A nanobody against a Pseudomonas tohonis DUF3509 protein

The starting design is a nanobody that sits against a helix and a neighbouring strand of a DUF3509 domain-containing protein from Pseudomonas tohonis. Every structure and every effect on binding described here comes from computation, not from experiment.

Target: MHGQPSALDIQMTLQGRLPGCEVSVAFEGDDRFALHILNGATGEAFSVPGLPLAEYGSRRRLAKLGKQIFEDMVLLKAGVPIGRIHRQGTAIASTSDPRVPPGSAPARQG

Starting nanobody: QVQLQESGGGLVQAGGSLRLSCAASGNSFSIRFIGWYRQAPGKEREFVAAITRFEMKRYADSVKGRFTISRDNAKNTVYLQMNSLKPEDTAVYYCASLFRDYWGQGTQVTVSS

Modelled complex:
Amino acid sequence: MHGQPSALDIQMTLQGRLPGCEVSVAFEGDDRFALHILNGATGEAFSVPGLPLAEYGSRRRLAKLGKQIFEDMVLLKAGVPIGRIHRQGTAIASTSDPRVPPGSAPARQG
Amino acid sequence: QVQLQESGGGLVQAGGSLRLSCAASGNSFSIRFIGWYRQAPGKEREFVAAITRFEMKRYADSVKGRFTISRDNAKNTVYLQMNSLKPEDTAVYYCASLFRDYWGQGTQVTVSS
Repeated sequence: MHGQPSALDIQMTLQGRLPGCEVSVAFEGDDRFALHILNGATGEAFSVPGLPLAEYGSRRRLAKLGKQIFEDMVLLKAGVPIGRIHRQGTAIASTSDPRVPPGSAPARQG
Repeated sequence: QVQLQESGGGLVQAGGSLRLSCAASGNSFSIRFIGWYRQAPGKEREFVAAITRFEMKRYADSVKGRFTISRDNAKNTVYLQMNSLKPEDTAVYYCASLFRDYWGQGTQVTVSS
């Protein structure tokens, strides 16, 4: 990939990682971009501002960004209140568990 | 290791405002997903708001329109702006890392009628 990706390149790459979502792209100056993501299945909409093109301006890095956004959407939907997170290296925890005492370190890691 | 430190709690009259801070120290990965939770005496801990690394946000229905979650990644800090406070908002407020199950020690918010 040479040069700065187009809004269409960003949109298509991210929609490939965000099934059922409509992605809109807005450039913020010449070095950043923002996303607006609508989940057609749930009606939820998210804004992701201030993304550096230097960090995400390639197809590989956009695909990684899409994966990270997808993970965040799943967490916000299923883990709010915090539920179990089954991703590489993530702890299994539930913050709605009444056995977790306030004011102490949660005992739920191992 | 990661440590989370809440601050900004206190006593306030109904209709007032407070701003809570959650400062993270240690590994910065713990601030990818930060949530605020609260627990009133004799009640279960409940979700208040969460923010992700990409500033995607979610609020409990009971606080929508009154509370705003935000973050400053340069300072590794997440904020909870609480406006139009009600007596039922009285609780110990905790911040937690959603990704690594780390919790702060809590800050008391008391809203008098």

Numbering runs sequentially along each chain, not by an antibody scheme. In CDR2, Phe54 lies against target Val48, Leu51, Leu65, Gln68 and Ile69, while Met56 spans strand and helix. Nanobody Thr52 and Phe33 rest on the helix, and Arg58 forms a salt bridge to target Glu44. Farther along, framework Phe47 meets target Val80, and framework Tyr37 and CDR3 Leu98 meet target Ile82.

The first mutant, T52I, is predicted to weaken binding greatly. Thr52 fits against target Asp72 and Leu76, but with isoleucine the complex cannot be modelled reliably. A larger side chain with no hydroxyl probably sits poorly beside the aspartate.

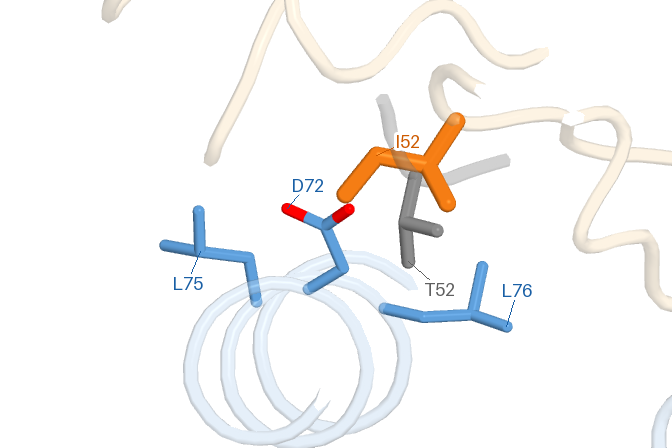
T52I, with the old side chain in gray, the new in orange, and target Asp72, Leu75 and Leu76 in blue. Dashes in these pictures mark polar contacts in a single prediction; a bond that most other predictions lack is treated as absent in the text.

With F33G and L98I together, predicted affinity is about the same. Glycine gives up the CDR1 ring's contacts with target Asp72 and Leu75. The nanobody shifts, residue 98 moves from target Ile82 to Leu75, and its neighbour Phe99 joins it there, perhaps compensating.

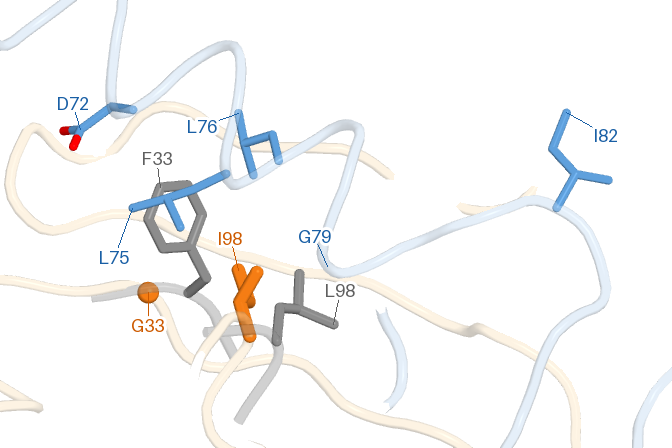
F33G and L98I with target Asp72, Leu75, Leu76 and Ile82.

Combining E55G and M56F sharply decreases predicted affinity, and no dependable pose emerges. Glu55 only grazes the target, whereas Met56 nestles among target Phe46, Val48, Ile69, Asp72, Met73 and Leu76. A rigid ring may not fit where flexible methionine does, though glycine could also loosen the loop.

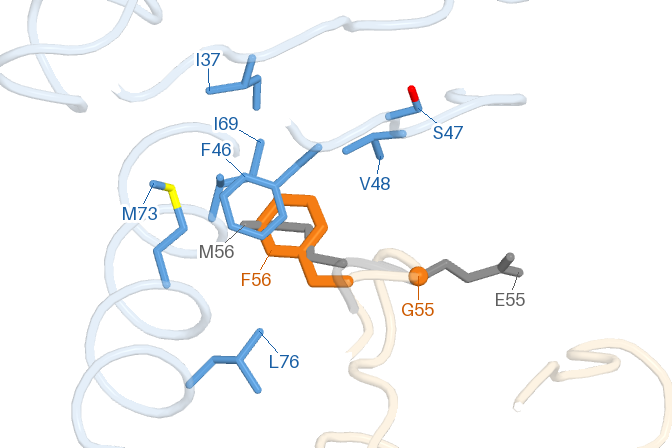
E55G and M56F with target Phe46, Val48, Ile69, Met73 and Leu76.

R100Q leaves predicted binding essentially unchanged. The pose moves, but neither side chain at this CDR3 position keeps a contact with the target.

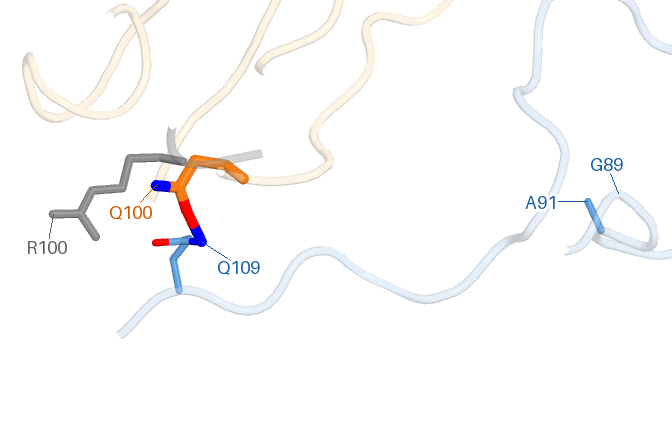
R100Q with target Gly89, Ala91 and Gln109.

The pair E55M and Y102S makes little difference to predicted affinity. Methionine settles against target Pro49, which the glutamate only brushes, while CDR3 residue 102 has no lasting partner in either form.

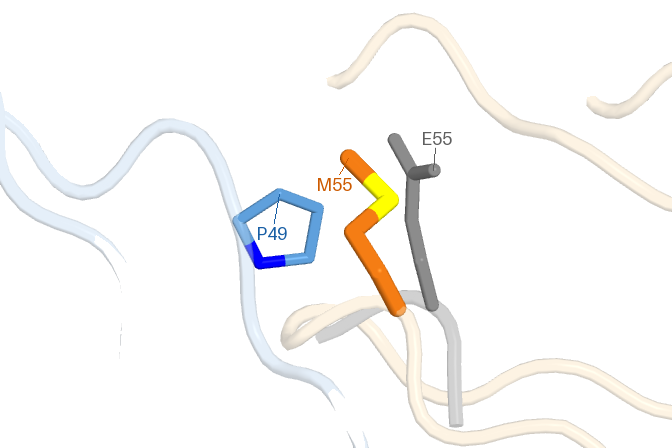
E55M with target Pro49.

F54V is predicted to weaken binding. Phenylalanine reaches the largely hydrophobic patch around target Leu65 and Ile69, whereas valine, in a shifted pose, lies against target Asp72 instead. It seems too short to fill the patch.

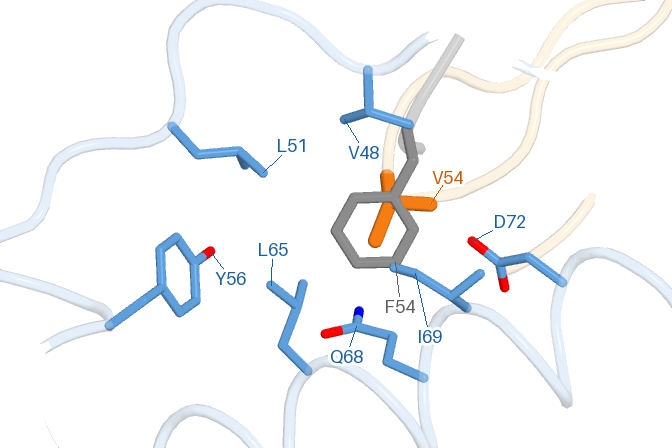
F54V with target Val48, Leu51, Leu65, Gln68, Ile69 and Asp72.

With L98I alone, predicted affinity holds steady. Isoleucine keeps target Ile82 and adds Pro81. As the pose adjusts, the nanobody's own Glu44 meets target Arg99, and nanobody Arg58 loses its salt bridge to target Glu44, so gains and losses may cancel.

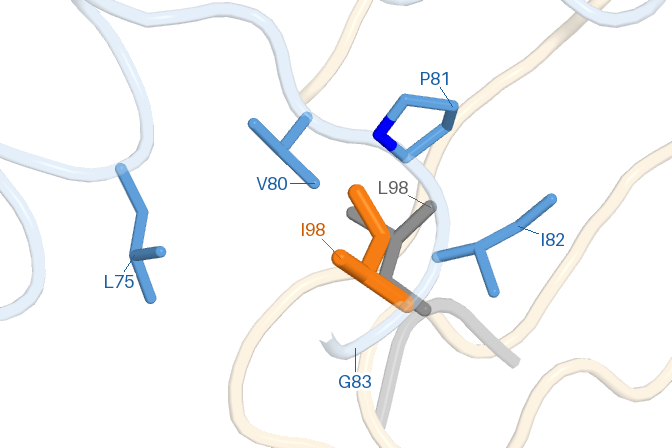
L98I with target Leu75, Val80, Pro81 and Ile82.

R53I with F54D brings a large decrease in predicted affinity and leaves the nanobody's placement uncertain. Arg53 only skims target Tyr56, Gln68 and Asp72. Putting a carboxylate in Phe54's hydrophobic patch is plausibly costly, but losing a positive charge near target Asp72 may contribute.

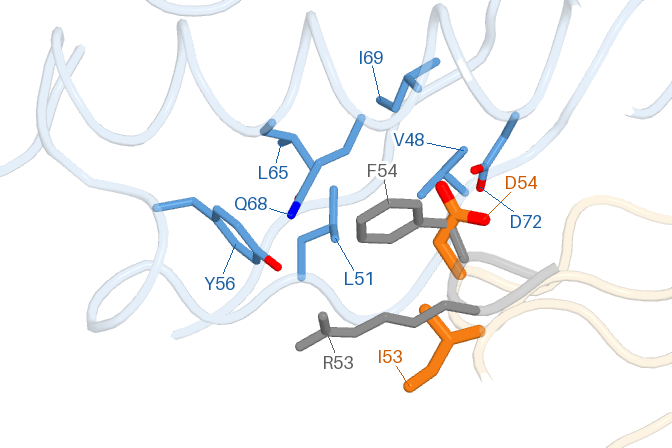
R53I and F54D, laid onto the earlier design's pose, with target Tyr56, Leu65, Gln68 and Asp72.

F99R and D101G, both in CDR3, are predicted to leave binding much as it is. Arginine loses the phenylalanine's faint contact with target Ile85, and glycine gains equally faint ones with target Asp97 and Arg99. The starting sequence is still the working design.

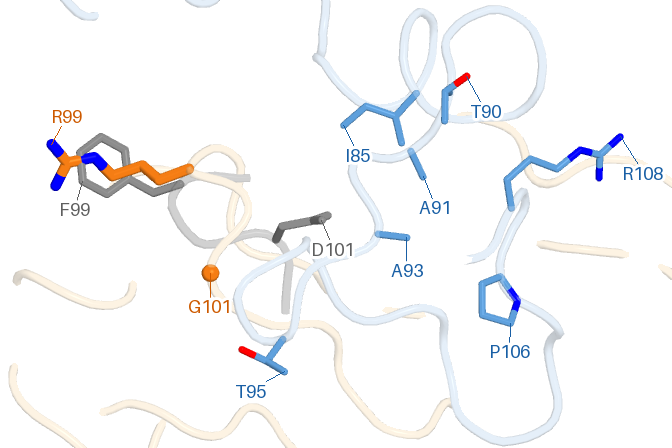
F99R and D101G with target Ile85, Thr90, Ala91 and Ala93.

F99K and R100E together are predicted to strengthen binding, and both enter the working design. The light touch on target Ile85 goes, and neither new side chain holds a contact, so their own interactions do not explain the gain. The effect may be indirect: the pose shifts, and nanobody Tyr37 gains a hydrogen bond to the backbone of target Gly79, although Phe54 loses target Ile69.

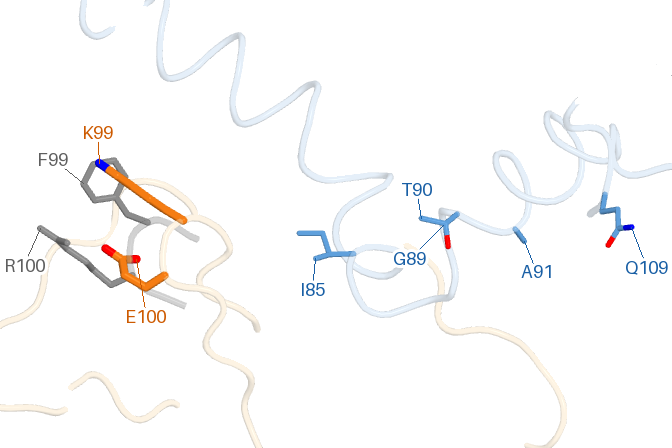
F99K and R100E with target Ile85, Gly89, Thr90, Ala91 and Gln109.

When R32L and T52R are added, predicted affinity decreases steeply, with no trustworthy pose. In the working design, CDR1 Arg32 forms salt bridges to target Glu71 and Asp72, and Thr52 hydrogen-bonds to that same aspartate. Leucine cannot make those bridges, and arginine probably crowds the threonine's site; either could be responsible.

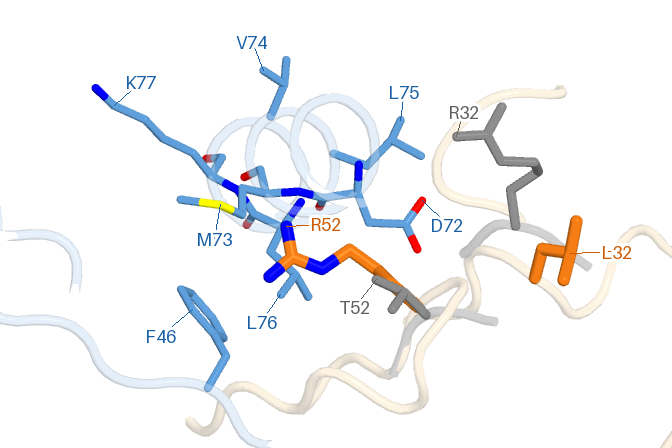
R32L and T52R, laid onto the earlier design's pose, with target Asp72, Met73, Leu75 and Leu76.

A50L, in CDR2, decreases predicted affinity. Leucine presses on target Leu76, which alanine hardly reaches, but the nanobody moves. Its Tyr37 and Thr52 lose their hydrogen bonds, and Phe47 leaves target Val80. The extra bulk appears to prop the surfaces apart.

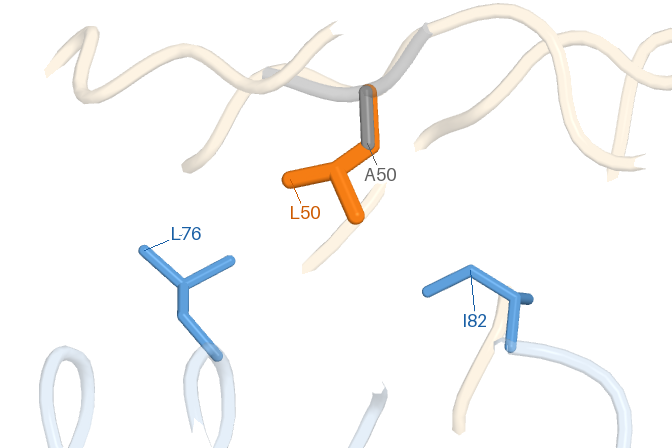
A50L, with the old binder laid onto the new pose, beside target Leu76 and Ile82.

The mutant carrying F33V and A50V is predicted to bind more weakly. Phe33 covers target Leu75, Leu76 and Gly79 in the working design, while Val33 meets Asp72 and Leu75, and Val50 leans on target Leu76. Nanobody Phe54 regains target Ile69, but Thr52 again loses its hydrogen bond. That fits crowding at position 50, although the two changes cannot be separated.

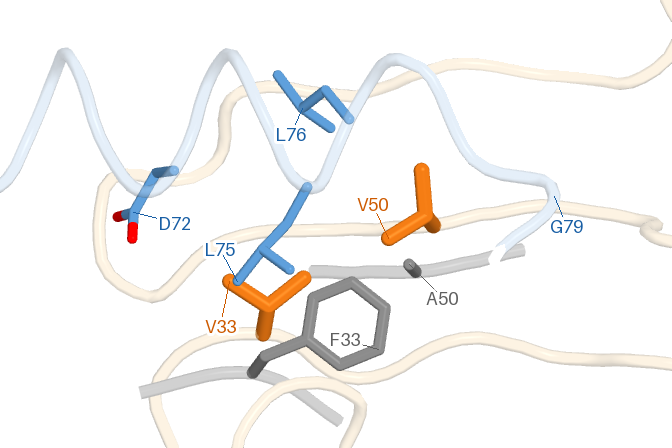
F33V and A50V with target Asp72, Leu75, Leu76 and Gly79.

Swapping neighbours through K57R and R58K has no clear effect on predicted binding. Residue 57 stays marginal, near target Phe46. Residue 58 trades contact with target Val80 for a salt bridge to target Glu44, while the Thr52 hydrogen bond is lost, apparently an even exchange.

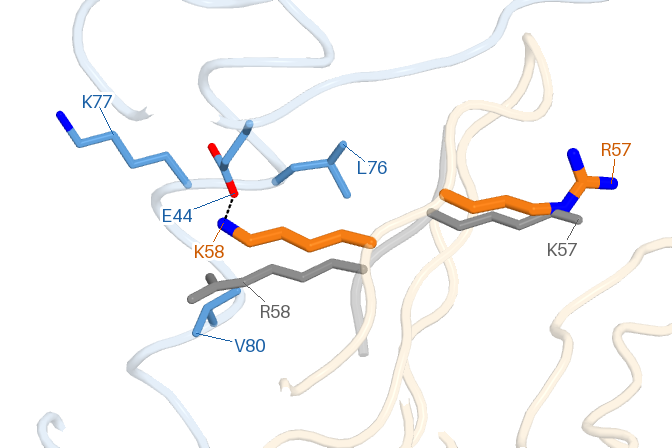
K57R and R58K with target Glu44, Leu76, Lys77 and Val80.

A50F is predicted to weaken binding severely. No convincing pose remains to inspect, but a ring probably worsens the crowding against target Leu76 that leucine suggests at this position.

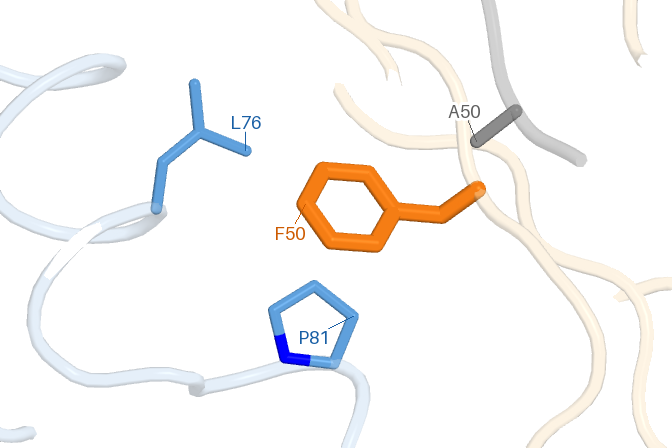
A50F with target Leu76 and Pro81.

With F54L, predicted affinity increases, and the change joins the working design. Leucine gives up target Val48 and Leu51, keeps Leu65 and Gln68, and recovers Ile69. In the adjusted pose, nanobody Glu55 rests on target Pro49 and Leu98 on target Leu75. Leucine seems long enough to reach the patch that valine misses, while letting the nanobody seat better than the ring does.

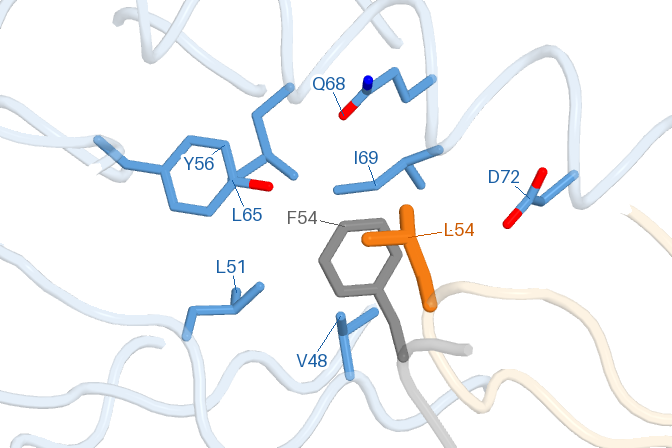
F54L with target Val48, Leu51, Leu65, Gln68 and Ile69.

The best design overall carries F54L, F99K and R100E. Its predicted affinity is far higher than that of the start, and its interface is modelled with confidence.

Final nanobody: QVQLQESGGGLVQAGGSLRLSCAASGNSFSIRFIGWYRQAPGKEREFVAAITRLEMKRYADSVKGRFTISRDNAKNTVYLQMNSLKPEDTAVYYCASLKEDYWGQGTQVTVSS

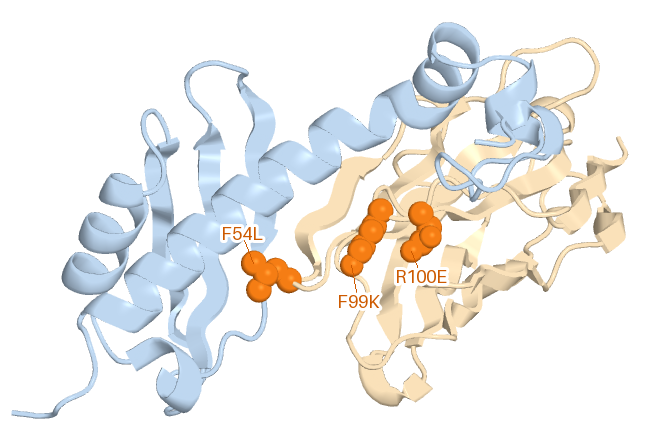
The whole final complex, with the target pale blue, the nanobody pale orange and the side chains at F54L, F99K and R100E as orange spheres.

For this target, the predictions favor a hydrophobic centre on CDR2: leucine at 54 against target Leu65 and Ile69, and methionine at 56 between strand and helix. Polar partners surround it, with Thr52 and Arg32 engaging target Asp72, Arg32 also pairing with target Glu71, and Arg58 with target Glu44, where lysine appears to serve too. Nanobody Phe33, Tyr37, Phe47, Leu98 and Trp103 supply aromatic and aliphatic cover from target Leu75 to Ile82, and the Tyr37 hydroxyl reaches the backbone of target Gly79. Lys99 and Glu100 in the nanobody are favored as a pair, despite lacking steady contacts.

The predictions favor keeping alanine at 50 and small, polar threonine at 52, and they disfavor added bulk at either position or a short side chain at 54. A charge at 54, a ring at 56 and the loss of Arg32 also look risky, though each is seen only alongside another change.